The binder covered a surface formed by an exposed β-strand, its flanking loops and the neighbouring helices of a host cell attachment protein from an unclassified Mesorhizobium. This surface offered free backbone groups beside a hydrophobic patch bordered by charged side chains.

Target sequence: MILNNGTLVAVTDGEKLRLFHNKGHEPHLDLIEVEDPILEVTRAGSGGRHRSSTANPDESRLREDDFAGSVAAYLNHQALEEACEHILVIADPRTLGEMRRHYQPSLNAKLVGEICKDFVKHSVESIKYAVATA

Starting minibinder, 94 residues: PREFIEDYNENDDDDESVEDFEIIVGMIVDTALQEIAKHPGLKGAGDIRALLAQIQQAFKDFLAAGDVSRAGRKRLAKDILKLNRRIVRILQAN

Backbone model:
């Protein structure tokens, strides 16, 4: 796919978020990584589950869902503040499915696409290739 | 039009679970139907609906077969990818 200049690219996996701005002009991609966003995932609601003596695989899912919601909230805020005109989301299926539950109309209007794969641990060159060939 | 792209590479160690396929199929359907609803008179909307039905049927047949092996999941991934790429081409033609 071809991205507009200034497109915000969000890459996430339910634990980490990486943000890029496309500084390239169509059809060229030039993804510049933004420093870590001010996005904190609170653990206030999970205290009771952490006290259980039995390991619960749902605890990890709850943290990932909370993080996905926080990422979606951040992107909603960016779309509302008109900080960007175009947004691309790249995430694994589960994180992407949870994020979509939180999308507001302003974000939906600015989404140019979604790439359903975990690229968080990939190089910027690998991410660029995935976007260019999408 | 907003595009939904599942990225499949048979050389990757990534392996979609049955739960992942349920999520992916749902997102393909929702994205395509939202685009049809946004664009009255979208050319090929009937073809898109037929392709969505084929994706949903492919997943139903996969579940009914009961063979959730890695090979079975890889075949389903390829079938979904092929059908979804046809949907994306129709959307891009508008």

In the starting design, binder E3 and I5 paired with the backbone of target V112, E114 and C116, while the binder's first helix lay across target P93, L96 and R100. All structures and changes in binding described here were computed from modelled interfaces, and none was measured. Each mutant was made from, and compared with, the current lead, initially the starting design.

## Mutant 1: F4S

F4S, in the binder's strand, gave a much poorer predicted binder. The phenylalanine had rested against target L96 and C116, whereas the serine mutant could not be placed reliably. A small polar side chain probably could not cover this hydrophobic patch.

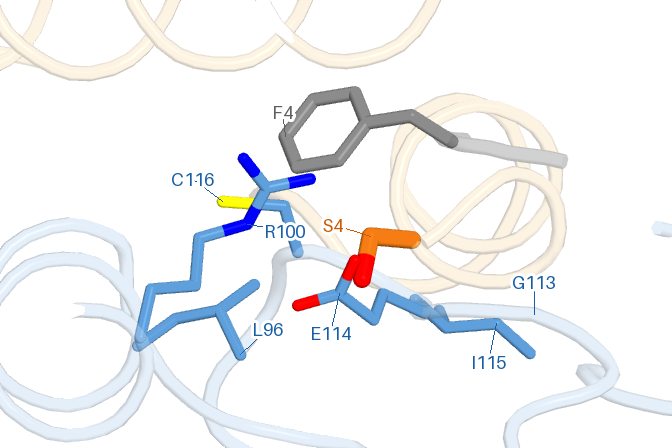
F4S laid onto the earlier pose, with the old side chain gray, the new one orange and target residues, including L96 and C116, blue. Here and below, any dashes link polar atoms that lie close in one sampled model; the text counts only contacts that most of the models share.

## Mutant 2: E3K+D20E

With E3K+D20E, predicted affinity fell sharply. The binder shifted, and K3 touched target V112 and G113 without the backbone hydrogen bonds that E3 had made. In the first helix, E20 still met target P93 but lay near the like-charged target D92. Either lost pairing or repulsion could have been responsible.

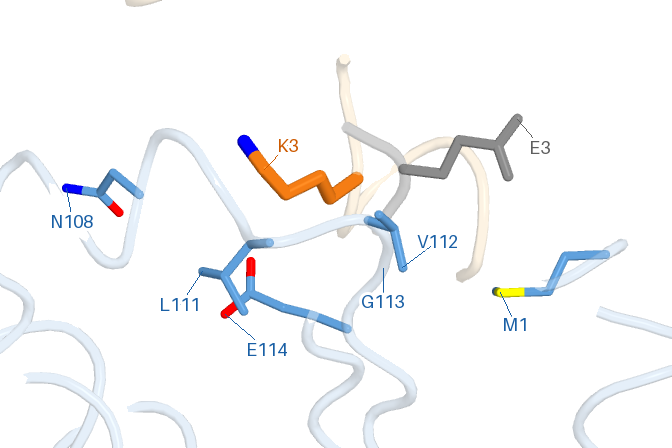
E3K beside target V112, G113 and E114.

## Mutant 3: P1F+E3L

The N-terminal pair P1F+E3L was predicted to bind more tightly and became the current lead. F1, like the proline, only grazed target V112, and L3 kept the backbone bonds to target V112 and E114. Binder R2 gained a contact with target Y103. Removing a negative charge near target E114 may have helped, but neither substitution was tested alone.

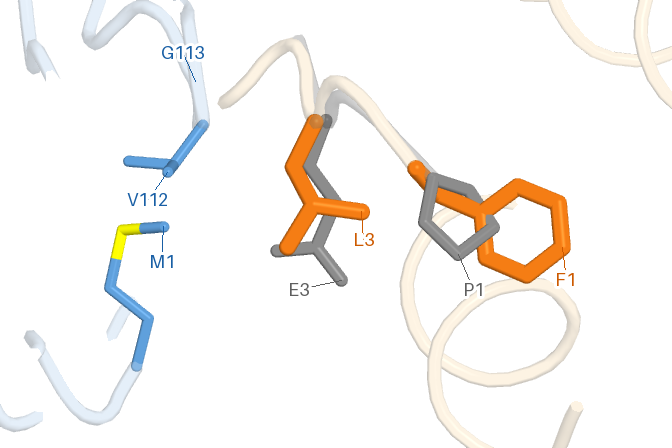
P1F+E3L with target M1, V112 and G113.

## Mutant 4: F4Y+D30E

F4Y+D30E was expected to reduce affinity greatly. E30, in the first helix, turned a marginal contact with target R100 into a salt bridge, but Y4 lost the packing against target L96, and the shifted strand lost part of its pairing. The tyrosine hydroxyl may have suited the hydrophobic site poorly, although its effect was not isolated.

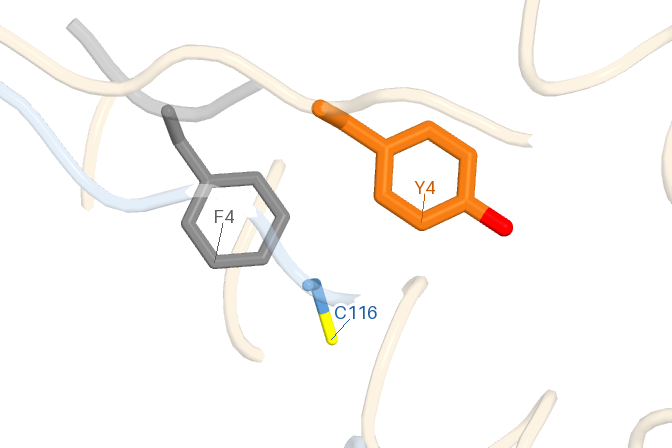
F4Y near target C116, with the old binder laid onto the new pose.

## Mutant 5: R2H+T31E

The R2H+T31E mutant was predicted to bind far more weakly. In the N-terminal loop, R2 had lain against target Y103 and L111, hydrogen-bonded to target N108 and formed a salt bridge with target E114. The shorter histidine held none of these. In the first helix, E31 replaced a hydrogen bond to target R100 with a salt bridge, apparently too little to compensate.

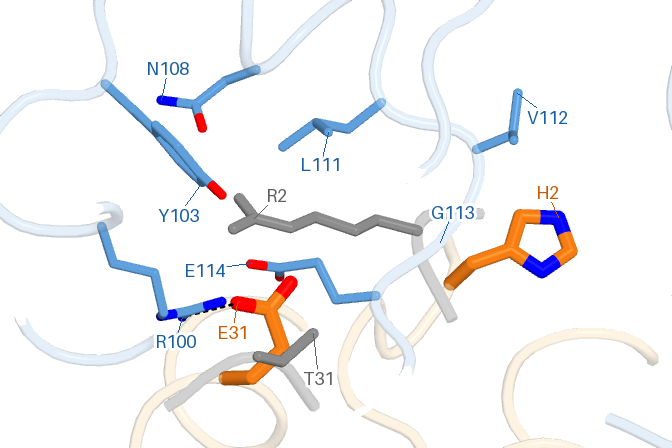
R2H+T31E among target R100, Y103, N108, L111 and E114.

## Mutant 6: R89K

R89K, in the third helix, left predicted affinity essentially unchanged and was not carried forward. The arginine had only brushed target T133 and A134, so little seems to have been lost when lysine made no lasting contact.

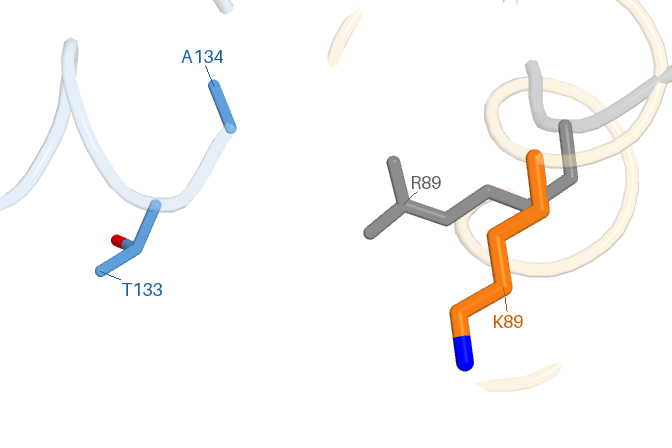
R89K near target T133 and A134.

## Mutant 7: D12H

Predicted affinity dropped steeply with D12H, in the loop after the binder's strand. The aspartate had formed a salt bridge with target K117, whereas histidine, lacking the negative charge, lay against target H122. The binder moved and L3 lost its backbone pairing, suggesting that the loop had helped to position the strand.

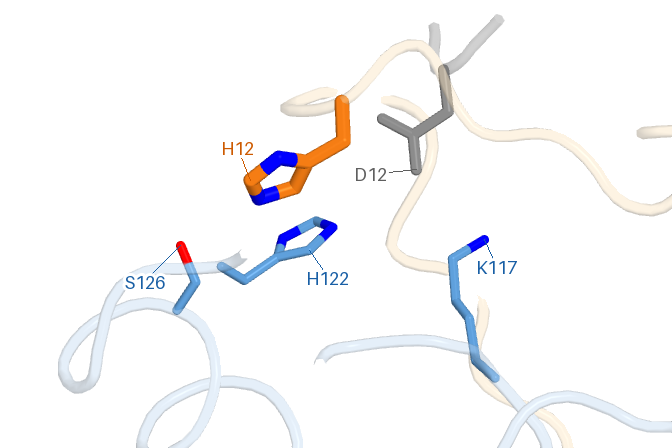
D12H with target K117, H122 and S126.

## Mutant 8: D12E

D12E made a far poorer predicted binder. Glutamate kept the charge but lost the salt bridge to target K117, and binder F4 came away from target L96. Charge alone was therefore insufficient, and the shorter reach of aspartate probably mattered too.

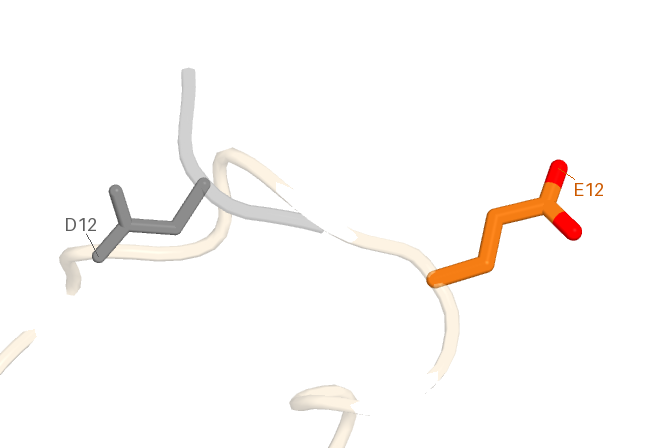
D12E, with the old binder laid onto the new pose and no target residue close enough to be drawn.

## Mutant 9: R2S

R2S was expected to reduce affinity. The arginine's side-chain contacts gave way to a backbone hydrogen bond with target E114, previously a partner of binder L3. Binder F1 moved onto target L111, and binder F4 left target L96. The strand appeared to have slipped out of register without the long side chain to anchor it.

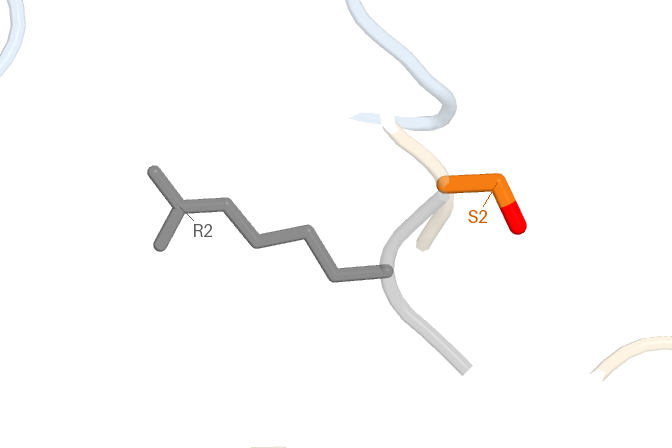
R2S, with the old binder superimposed on the new pose and no target residue near enough to show.

## Mutant 10: R2Q

With R2Q, the design was predicted to bind more weakly. Glutamine still reached target L111, but offered target E114 a hydrogen bond in place of the salt bridge and lost target Y103 and N108. Both the length and the charge of arginine therefore seemed useful.

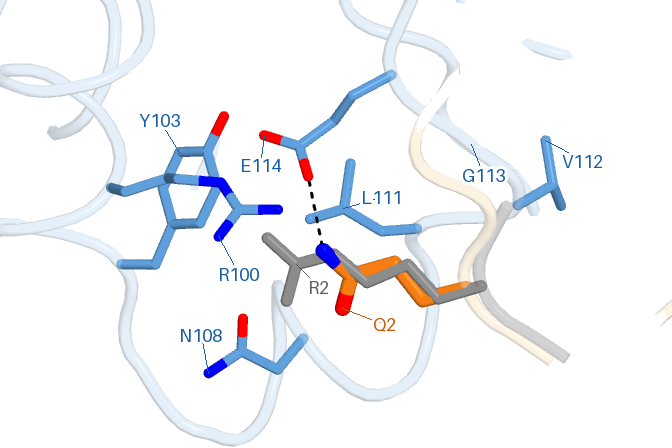
R2Q with target Y103, N108, L111 and E114.

## Mutant 11: L3A+D30L

L3A+D30L caused a large fall in predicted affinity. L3 had paired with the target strand, and D30 had only skimmed target R100. Alanine favors strands less than leucine does, but no dependable complex emerged, so the contacts could not explain the loss.

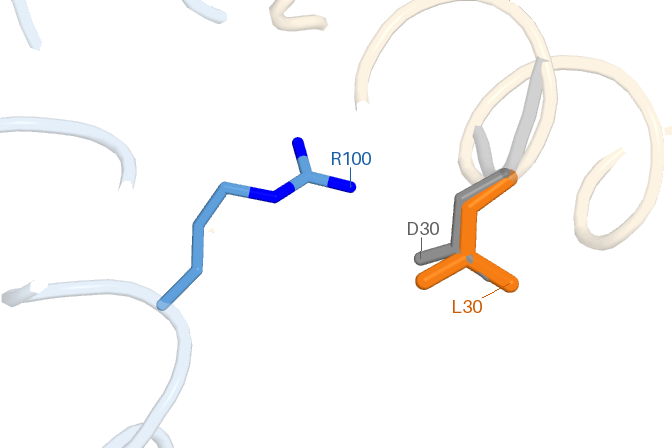
D30L near target R100, with the mutant laid onto the earlier pose.

## Mutant 12: I24M+M27Y

In the first helix, I24M+M27Y yielded a much poorer predicted binder. M24 kept the contact with target P93 and also reached target C116. Y27 stayed against target R100 but left target P93 and L96, hydrogen-bonding to the backbone of target G97. Binder E19 also lost its salt bridge to target R61. A rigid ring may have fitted less well than flexible methionine, though either substitution could have contributed.

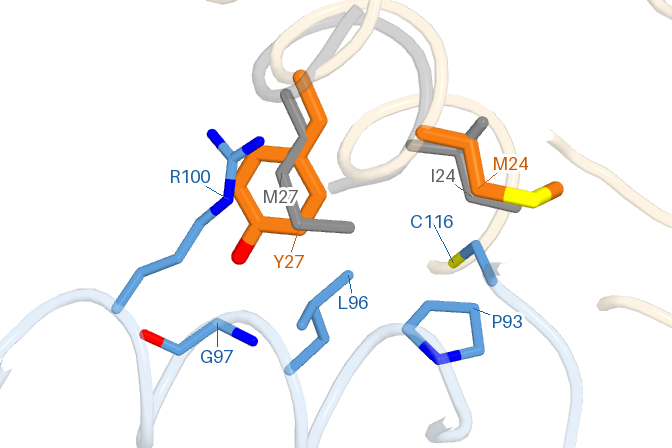
I24M+M27Y against target P93, L96, G97, R100 and C116.

## Mutant 13: R2E+F4M

R2E+F4M was predicted to bind much more weakly. E2 and M4 took over backbone pairing with target E114 from binder L3 and I5, and M4 lay against target I115 and A134, away from target L96. Reversing the charge beside target E114 and removing the aromatic ring could each have encouraged this change of register.

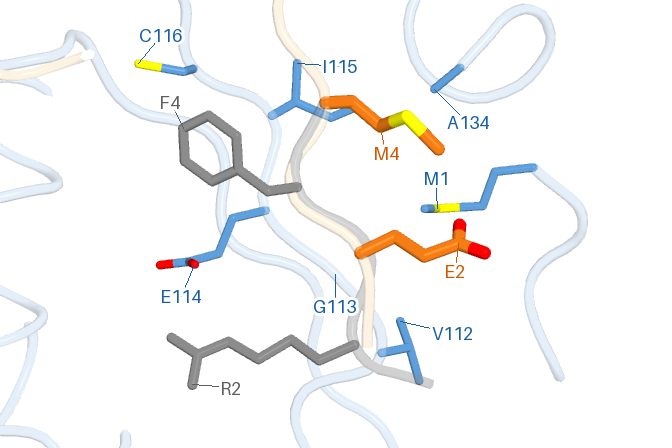
R2E+F4M along target E114, I115, C116 and A134.

## Mutant 14: R2V+L3T

For R2V+L3T, predicted affinity fell far below that of the current lead. Of the arginine's partners, valine touched only target E114. T3 paired with target E114 and C116 instead of V112 and E114, displacing binder I5, and binder F4 lost target L96. Both new residues generally favor strands, yet they did not preserve this alignment.

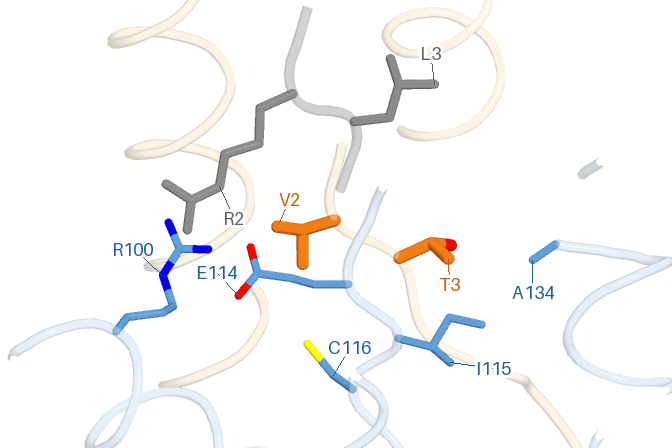
R2V+L3T near target E114, I115 and C116, with the old binder laid onto the new pose.

## Mutant 15: N9G+R89E

N9G+R89E, in the loop after the strand and in the third helix, was expected to reduce affinity markedly. Only faint contacts disappeared at these positions, those of N9 with target K117 and of R89 with target T133 and A134. Nevertheless, the binder shifted and R2 lost target Y103 and N108. The local contacts did not account for so large an effect.

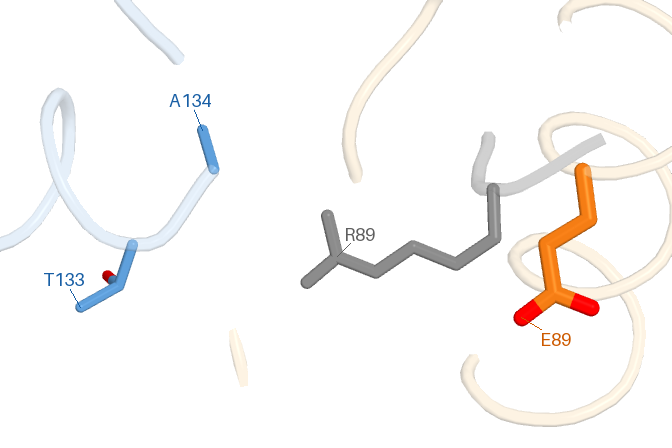
R89E near target T133 and A134.

## Mutant 16: D7I+E19Q

D7I+E19Q was predicted to bind about as tightly as the current lead, which was retained. In the loop, I7 gave up a salt bridge to target K117 but stayed against target K117 and F119 and added target I115 and A130. In the first helix, Q19 lost the salt bridge to target R61. New hydrophobic contact may have offset the lost charge pairs.

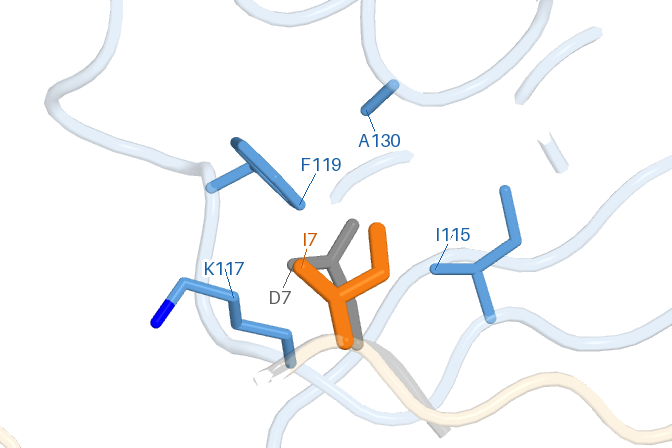
D7I among target I115, K117, F119 and A130.

## Mutant 17: F4V

F4V lowered predicted affinity substantially. Valine no longer reached target L96 and made only glancing contact with target R100, E114 and C116. Taken with F4S, this suggested that the site needed a side chain that was large as well as hydrophobic.

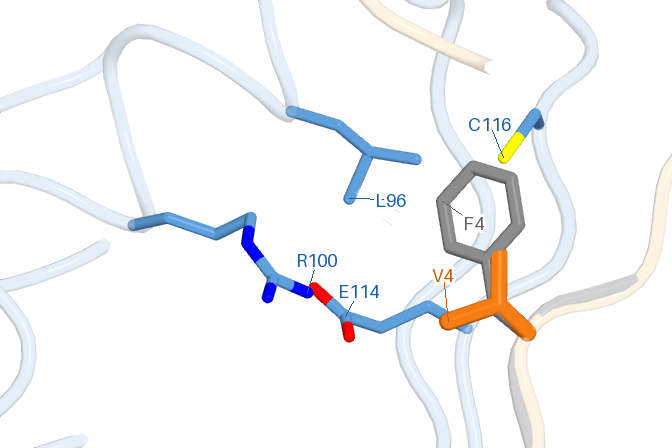
F4V with target L96, R100, E114 and C116.

## Mutant 18: F4Y+T31E

The F4Y+T31E mutant was a far poorer predicted binder. Y4 left target L96 for target I115 and A134 as the strand changed register. E31 exchanged a hydrogen bond to target R100 for a salt bridge but also approached the like-charged target E114. Each substitution had appeared in another unfavorable pair, but neither had been isolated.

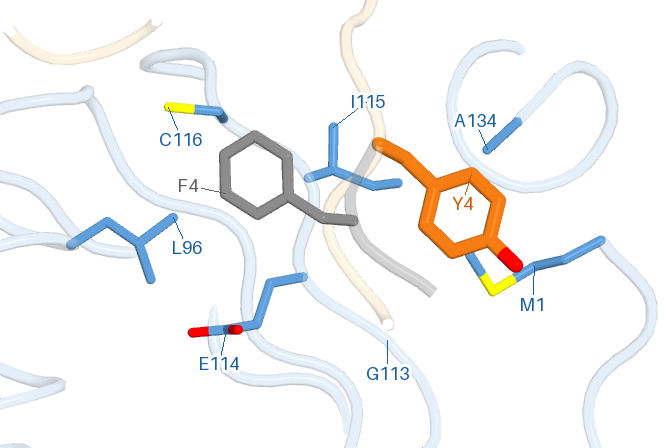
F4Y among target L96, E114, I115, C116 and A134.

## Mutant 19: E6F

With E6F, in the binder's strand, predicted affinity rose, and the mutant became the current lead. The glutamate had made no persistent contact, and phenylalanine only lightly touched target C116, but neighbouring binder D7 gained a backbone hydrogen bond to that residue. The benefit may thus have come from extended strand pairing more than from the ring's own contact.

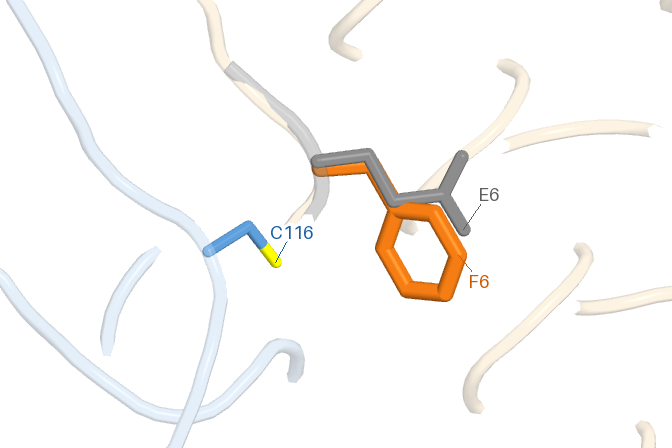
E6F beside target C116.

## The resulting design

The best design carried P1F+E3L+E6F, had a confidently modelled interface and was predicted to bind far more tightly than the starting design.

Final sequence: FRLFIFDYNENDDDDESVEDFEIIVGMIVDTALQEIAKHPGLKGAGDIRALLAQIQQAFKDFLAAGDVSRAGRKRLAKDILKLNRRIVRILQAN

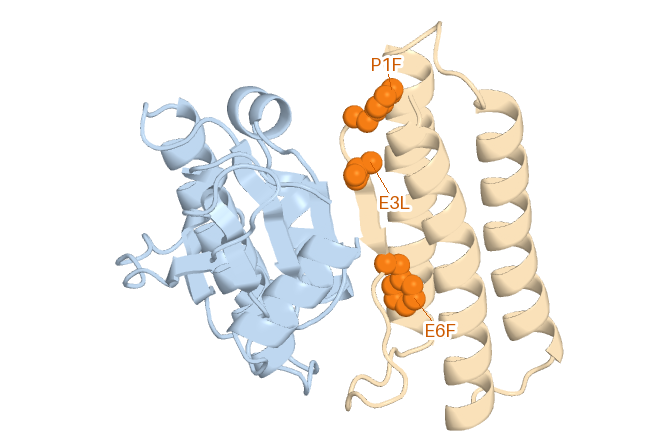
The final complex, with the target pale blue, the binder pale orange and the side chains changed by P1F+E3L+E6F as orange spheres.

The predictions favored a binder strand paired in register with target V112, E114 and C116 through the backbone of positions 3, 5 and 7. Single substitutions pointed to three supporting side chains: a long, positive arginine at position 2 for target N108, L111 and E114; a large, nonpolar phenylalanine at position 4 for target L96 and C116; and a short, acidic aspartate at position 12 for target K117. Phenylalanine at position 6 was also favored, as were F1 and L3 together. In the first helix, hydrophobic I24 and M27 covered the patch around target P93 and L96, and T31 hydrogen-bonded to target R100, although these positions were varied only in double mutants.

The predictions tolerated R89K and D7I+E19Q, but disfavored shrinking position 4, replacing R2, or even lengthening D12 to glutamate. Every mutant that shifted the pose was a poorer predicted binder, and a new salt bridge to target R100 never rescued one whose strand pairing had been disturbed.